# Minibinder variants against a DUF4440 domain-containing protein

The binder covers a mixed surface of helices, strands and loops on a DUF4440 domain-containing protein from Actinomycetes. Aliphatic side chains and a loop tryptophan lie alongside several basic residues. The binder has 72 residues, forming two helices with a loop at each end. All structures and binding outcomes described here are computed, with no experimental measurements behind them.

Target sequence: MGDQEQVSTDQRDERGVRQALSRIADAWAAGDADGYARQFSQDADYTAFDGTRMAGRQAIADGHRALFRGIMKGSRMTMEQPSIRFVTDDVAVVCALGGIVMRWQGDRTRPSAKRRSSVTFVFLREGDDWLATAFQNTRYRPFANTLPGKLATLSSRDG

Starting binder sequence: PNYFAADGKMTPEDRAKSRTIDTLEAKISKLRRKMAKIRARGGKSKDDKRKLRKYKRIIDGYDDILVDLIEV

Here is the predicted structure of the unmutated complex.
Amino acid sequence: MGDQEQVSTDQRDERGVRQALSRIADAWAAGDADGYARQFSQDADYTAFDGTRMAGRQAIADGHRALFRGIMKGSRMTMEQPSIRFVTDDVAVVCALGGIVMRWQGDRTRPSAKRRSSVTFVFLREGDDWLATAFQNTRYRPFANTLPGKLATLSSRDG
Amino acid sequence: PNYFAADGKMTPEDRAKSRTIDTLEAKISKLRRKMAKIRARGGKSKDDKRKLRKYKRIIDGYDDILVDLIEV
């Protein structure tokens, strides 16, 4: 009795987190800055790829409004193979590769190489919903794929 | 638009960056319109395919600059 109920709860929780990720992507695609920010907790910390931080839901909305009206209009957020780990029943950490596909880049399912990001979300349960309370966006630039990294690889011995 | 001053304050650097972003967007839009015209008339001749590849490369170059200017 309890084991089947616990498994069903775990599946519901994972579905809830995946639905929260979908709502984030949908709000981005809709260009809805207030809707996008509502997927974040009131006091969420949102760190952009350049290290700048939007502190709180209103800052997140204000920081995206111009983007969605301008350069990011018609863009889509993509996410690849998100891993979801429940730290507690009420806290989930999500790690993913992804990034933005711009409106001029067609129907791509993945961003171009320079637009790839590594992202981390921390979600908090709020009732039946999950809201992001922390977000970190880091450009995906593994050292092996940089010019210094490629040079270091070329200097290694044949083996 | 003001991409960099969420609180409504814009530095000279932020203003210059925003203008650069708008300029690059307009250049991309112009090339996309040229590509759409080529596709509308068939787009399959050797010359048409060469032009489409060229315009795509130019758009990609502009996007490389945009990536360094803005992403959230």
């Amino acid at each position: 009795m309890g084991d089947q109920e616990q498994v069903s709860t775990d599946q519901r929780d994972e579905r809830g987190v995946r639905q929260a990720l979908s709502r984030i992507a949908d709000a981005w695609a809709a260009g809805d800055a207030d809707g996008y920010a509502r997927q974040f907790s009131q006091d969420a910390d949102y760190t952009a790829f350049d290290g700048t931080r939007m502190a709180g839901r209103q800052a997140i909305a204000d920081g995206h409004r111009a983007l969605f009206r301008g350069i990011m209009k018609g863009s889509r957020m993509t996410m690849e193979q998100p891993s979801i780990r429940f730290v507690t029943d009420d806290v989930a950490v999500v790690c993913a590769l992804g990034g933005i596909v711009m409106r001029w880049q067609g129907d791509r399912t993945r961003p171009s190489a320079k637009r790839r990001s590594s992202v981390t979300f921390v979600f908090l349960r709020e009732g039946d919903d999950w809201l992001a309370t922390a977000f970190q966006n880091t450009r995906y630039r593994p050292f092996a794929n940089t010019l210094p990294g490629k040079l270091a690889t070329l200097s290694s011995r044949d083996g | 638009p003001n991409y960099f001053a969420a609180d409504g304050k814009m530095t000279p650097e932020d203003r210059a960056k925003s203008r650069t972003i708008d300029t690059l967007e307009a250049k991309i839009s112009k090339l996309r319109r040229k590509m759409a015209k080529i596709r509308a008339r068939g787009g399959k001749s050797k010359d048409d395919k060469r032009k489409l590849r060229k315009y795509k490369r130019i758009i990609d170059g502009y996007d490389d600059i945009l990536v360094d200017l803005i992403e959230v």

Each mutant is built on and compared with the baseline, the best design up to that point. Target residues are labelled as such, and all others belong to the binder.

## The N-terminal loop and the contacts around target W104

Y3->W + I28->L is predicted to be highly unfavorable for binding. In the baseline, Y3 rests against target A66, L67 and I71 and hydrogen-bonds to the backbone of the last, while I28 contacts target W104. The mutant cannot be placed reliably on the target. Tryptophan is bulkier than tyrosine and lacks its hydroxyl, and leucine branches differently from isoleucine, so either mutation could spoil the fit.

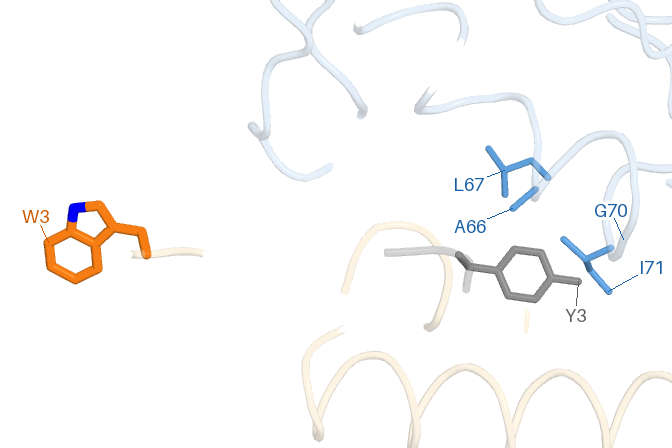
Y3->W, with the mutant superposed on the baseline pose, showing the old side chain in gray, the new one in orange and target A66, L67, G70 and I71 in blue. Only one of the repeated predictions is pictured each time, with dashes for its possible hydrogen bonds; the text follows the consensus of the predictions, so the two can differ.

The model indicates that R32->M strengthens the interface. R32 hydrogen-bonds to the backbone of target R103 but also brings two positive charges together. M32 lies against that arginine and keeps the contact with target W104, so relief of repulsion is a likely explanation. Elsewhere, S29 gains a hydrogen bond to target R103, and D68 loses its salt bridge to target R139. The mutation is carried forward.

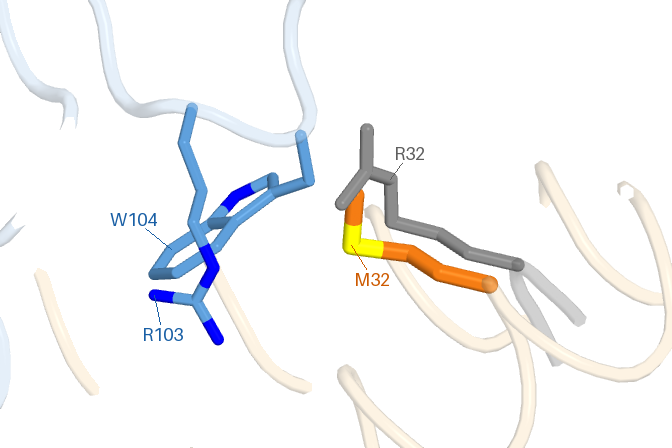
R32->M beside target R103 and W104.

The predicted affinity of Y3->R + D63->N falls far below that of the baseline. Arginine replaces an aromatic ring on a largely nonpolar patch. Asparagine removes the charge of D63, which pairs with target R115 and hydrogen-bonds to target W104 and Q105. No dependable bound structure emerges, and the two effects cannot be separated.

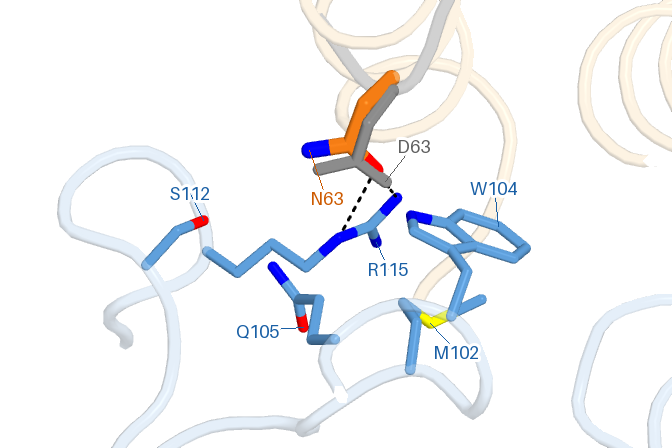
D63->N among target M102, W104, Q105, S112 and R115.

## The C-terminal segment

V67->N is computed to be unfavorable for binding. Valine sits against target K114 and R115, with a backbone hydrogen bond to target R139. Asparagine hydrogen-bonds to target R139 and the backbone of target K114 but gives up the packing. The long aliphatic stems of these basic residues appear to prefer a nonpolar neighbor.

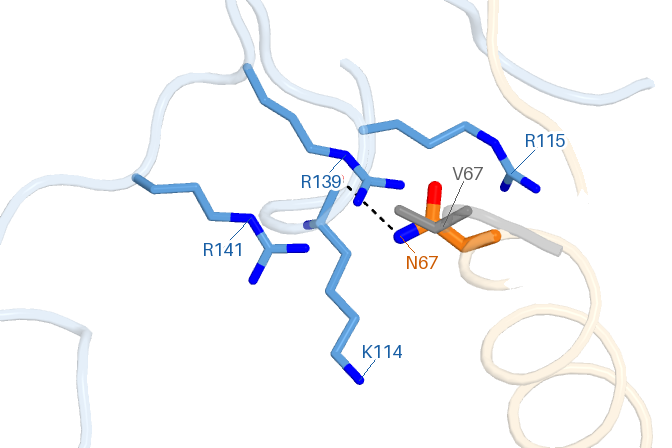
V67->N near target K114, R115, R139 and R141.

In the model, M32->F + E71->V leaves the interface about as strong as before. F32 contacts target W104 but no longer target R103. V71 trades a salt bridge with target R139 for broader packing across target A48, F49 and D50, and V72 gains a backbone hydrogen bond with target F49. Gains and losses may cancel, and neither mutation is kept.

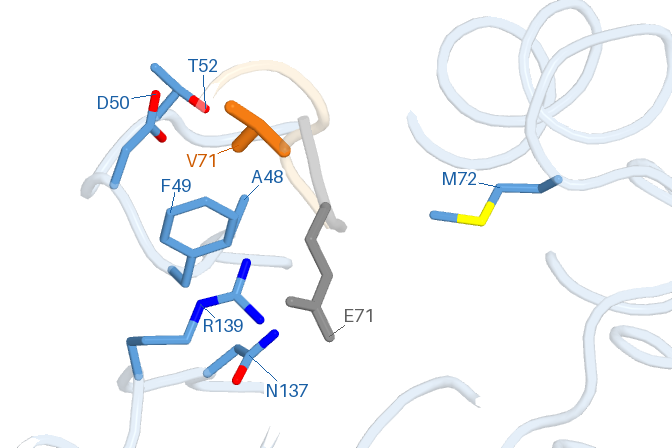
E71->V with target A48, F49, D50 and R139.

## Partners of the target R103 loop and the outlying contacts

The predicted affinity conferred by D7->N + E25->D exceeds that of the baseline. N7 grazes target T52, whereas D7 has no stable partner. The shorter D25 preserves the contact with target I71 and the salt bridge to target R103, and adds a backbone hydrogen bond to that arginine. This bond may help, although neither mutation is tested alone. Both enter the baseline.

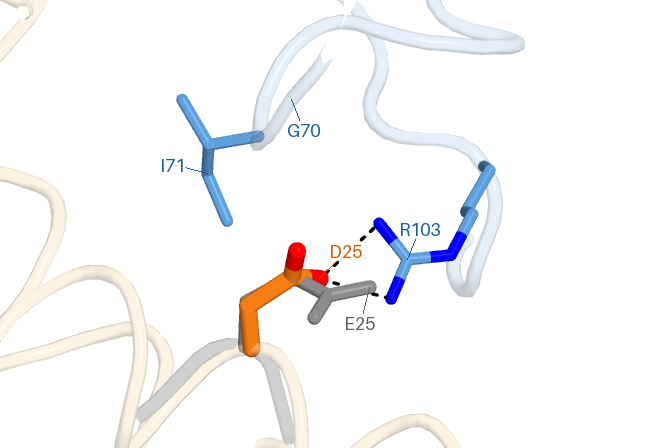
E25->D beside target G70, I71 and R103.

D25->E + D63->L is expected to be strongly unfavorable for binding. The mutant has no well-defined position on the target. Because glutamate at position 25 is compatible with the earlier complexes, suspicion falls mainly on L63, which can reproduce neither the salt bridge to target R115 nor the side-chain hydrogen bond to target Q105.

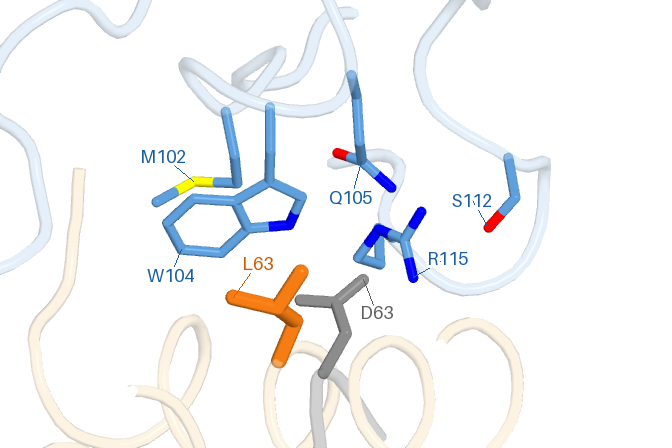
D63->L among target M102, W104, Q105, S112 and R115.

According to the model, A6->G leaves the strength of the interface essentially unchanged. The alanine touches target M54, while glycine makes no persistent contact, suggesting that this small patch contributes little. The baseline retains alanine.

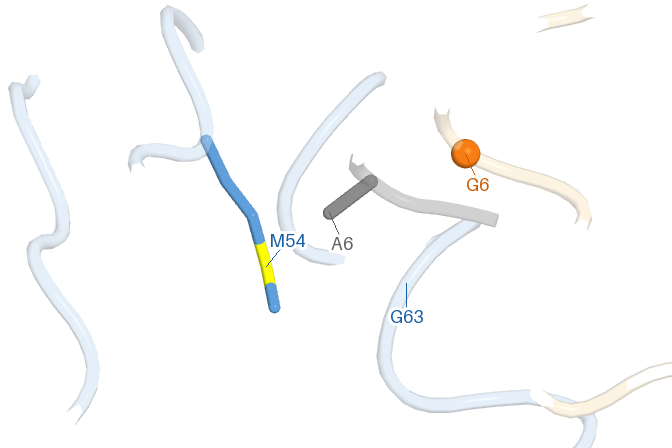
A6->G near target M54 and G63.

With D63->I, computed affinity trails the baseline by a wide margin. Isoleucine lies against target W104 and R115, but the salt bridge and the hydrogen bond to target Q105 disappear. M32 also loses contact with target R103, and I59 with target W104. This single mutation implies that nonpolar packing cannot replace the carboxylate, consistent with the double mutants containing N63 or L63.

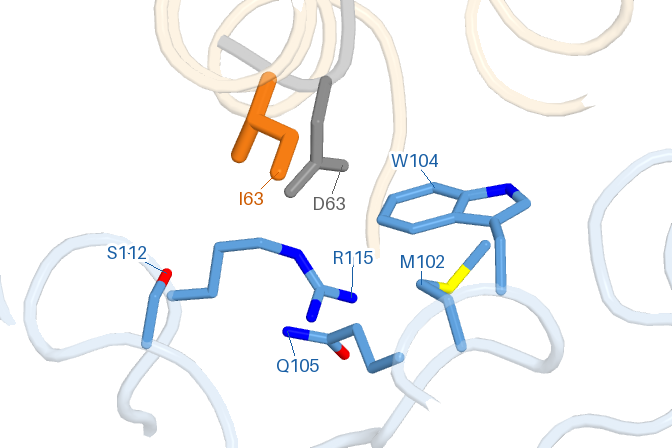
D63->I with target M102, W104, Q105, S112 and R115.

P1->I + M32->L is predicted to be neutral for binding. I1 meets target A66 more fully than proline does, while L32 keeps the contact with target W104 and loses the one with target R103. Position 32 seems to accept several uncharged, hydrophobic side chains, though leucine and phenylalanine each appear only in a double mutant. The baseline is unchanged.

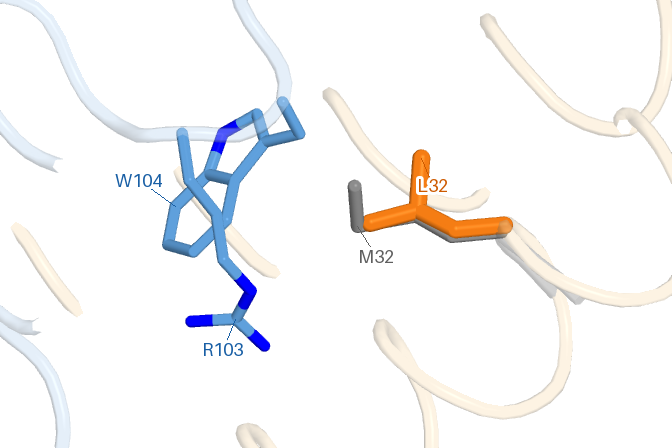
M32->L beside target R103 and W104.

## The first helix and the chain ends

Modelling suggests that I21->M + S29->P weakens the interface. I21 nestles against target I71, whereas M21 only brushes target L67 and I71. P29 loses the serine's hydrogen bond to target R103, and proline may also distort the helix, which would fit the loss of neighboring contacts from D25 and M32 to that arginine. Either mutation could be responsible.

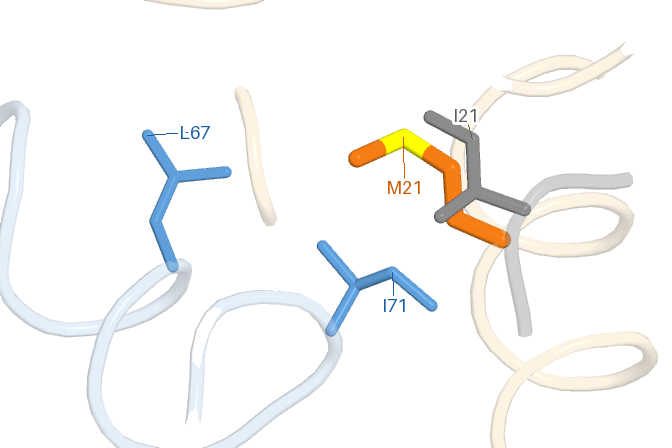
I21->M near target L67 and I71.

The modelled affinity of K17->R + E71->P surpasses that of the baseline. K17 has no lasting contact, but R17 forms a salt bridge with target D50. P71 exchanges packing against target F49 for glancing contacts nearby, and V72 gains a backbone hydrogen bond with target F49. That bond also appears in the neutral mutant containing V71, so the new salt bridge or the rigidity of proline may matter more. Their contributions remain unresolved, and both mutations are carried forward.

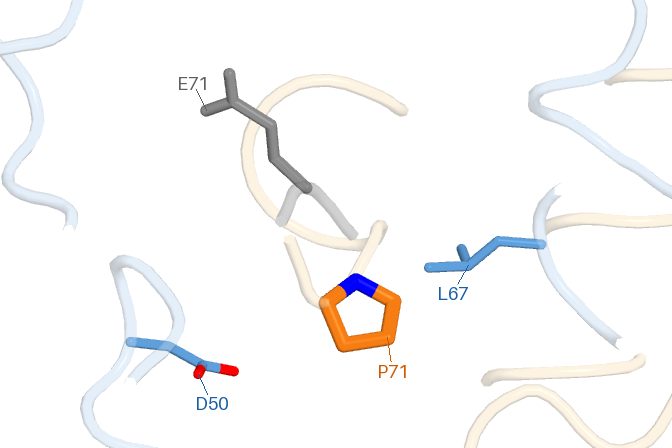
E71->P near target D50 and L67, with the previous binder superposed on the new pose.

P1->D is computed to be neutral for binding. Aspartate makes only marginal contact with target A66, and Y3 loses its contacts with target G70 and I71. New hydrogen bonds from D25 to the backbone of target I71 and from D63 to target W104 may compensate. Proline stays in the baseline.

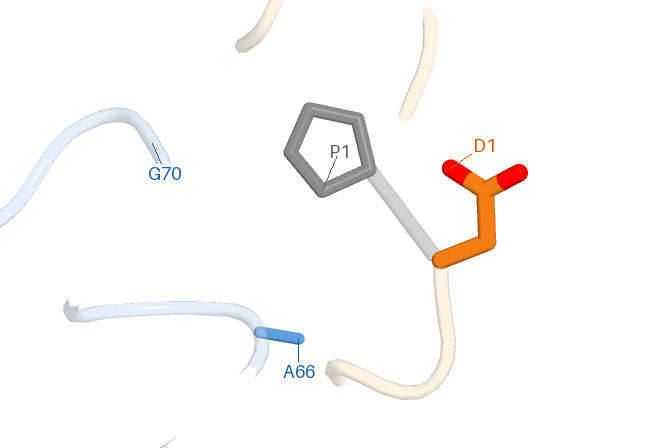
P1->D beside target A66 and G70.

## Helix faces toward target W104 and K114

The model finds that A6->I + V67->M weakens the interface. Position 6 shifts its contact from target M54 to target A59 and G63, while M67 keeps the same partners as valine. The contacts do not explain the decline, although either larger side chain might fit less comfortably.

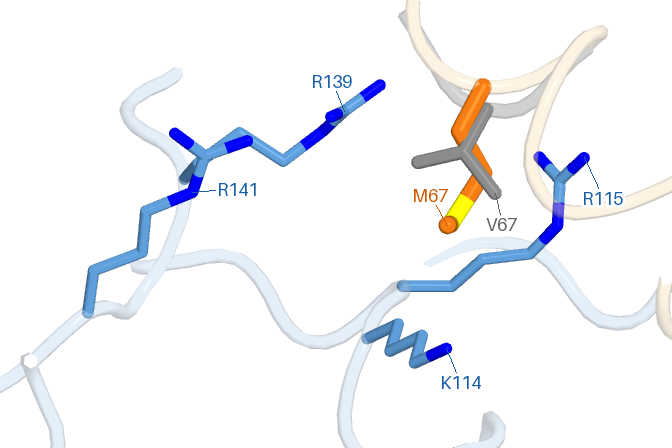
V67->M near target K114, R115, R139 and R141.

The affinity predicted for I28->F is lower than that of the baseline. Phenylalanine retains the contact with target W104 and also reaches target I71, while Y3 loses its packing and hydrogen bond there. The ring may compete with Y3 for this site. Since the neutral P1->D mutant loses the same Y3 contacts, however, that explanation is incomplete.

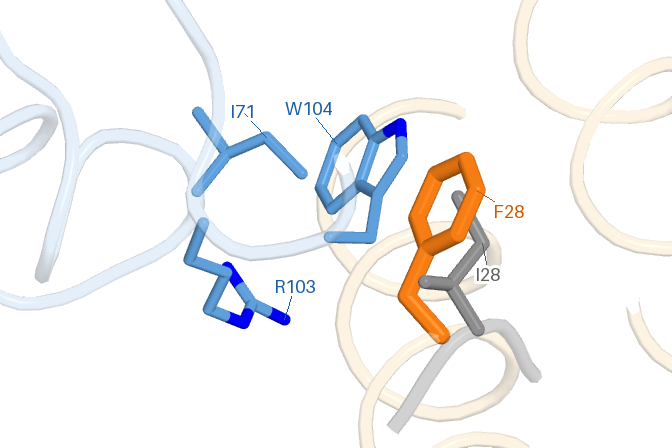
I28->F among target I71, R103 and W104.

S29->E + D63->I is predicted to be very unfavorable for binding. E29 replaces the serine's hydrogen bond with a salt bridge to target R103 and a hydrogen bond to target W104. I63 contacts target W104, Q105 and R115 but again lacks the polar bonds of aspartate. Given the result for D63->I alone, it probably dominates, and the new E29 contacts do not rescue it.

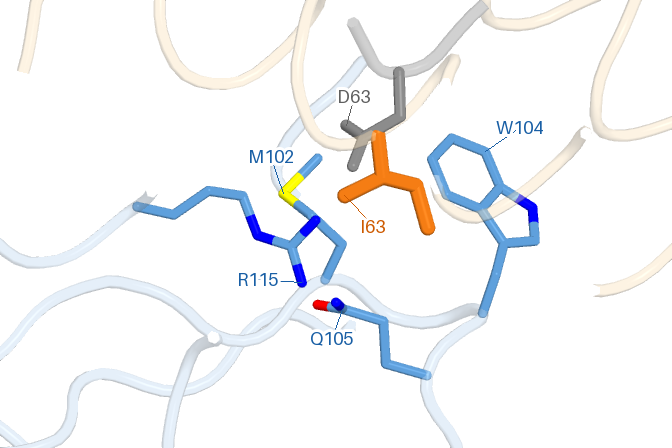
D63->I in the double mutant, with target M102, W104, Q105 and R115.

In the model, D64->S preserves the strength of the interface. A hydrogen bond to target K114 replaces the salt bridge and packing, and D63 gains a hydrogen bond to target W104. The charge at position 64 thus appears dispensable. The baseline keeps aspartate.

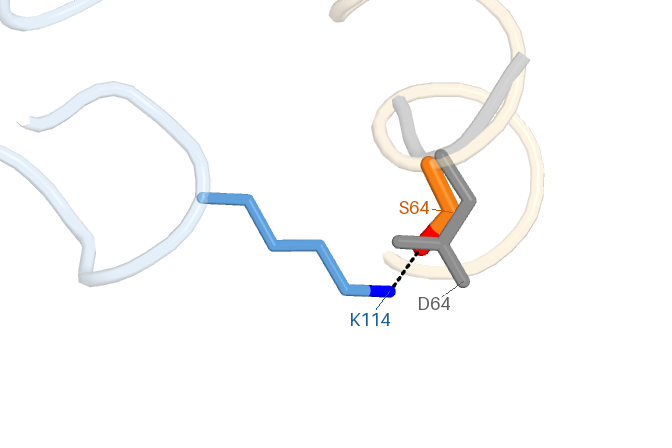
D64->S beside target K114.

## The interface as a whole

The best design carries D7->N + K17->R + E25->D + R32->M + E71->P. Its interface is modelled with confidence, and its predicted binding is far better than that of the starting design.

Final binder sequence: PNYFAANGKMTPEDRARSRTIDTLDAKISKLMRKMAKIRARGGKSKDDKRKLRKYKRIIDGYDDILVDLIPV

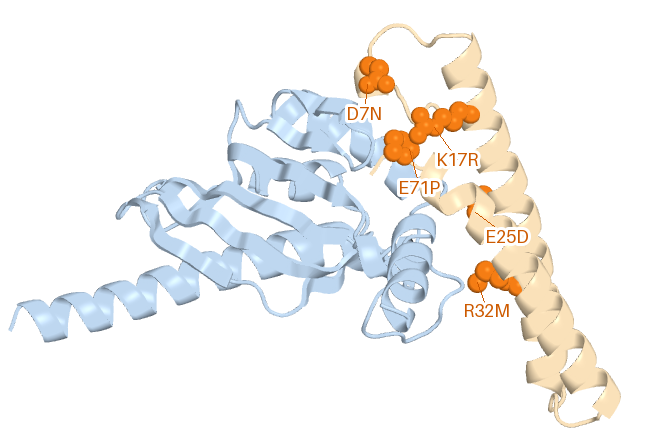
The final complex, with the target in pale blue, the binder in pale orange and side chains that differ from the start as orange spheres.

The predictions most clearly favor aspartate at position 63, facing target W104, Q105 and R115. Every mutant that replaces it fares far worse. Around it, I28, M32, I59 and L66 provide hydrophobic cover for target W104, while Y3 and I21 rest on target I71 and a compact valine at position 67 suits target K114 and R115.

Near target R103, the favored arrangement is an acid at position 25, serine at 29 and a nonpolar side chain at 32. Arginine at 17, facing target D50, is favored together with P71, just as D25 is together with N7. Positions 1 and 64 appear more tolerant, and position 6 accepts alanine or glycine.

The predictions argue against a positive charge at 32, phenylalanine at 28 and asparagine at 67. The double mutants also suggest caution about replacing Y3 or putting proline within the first helix. Above all, they disfavor exchanging the carboxylate at 63 for a hydrophobic side chain.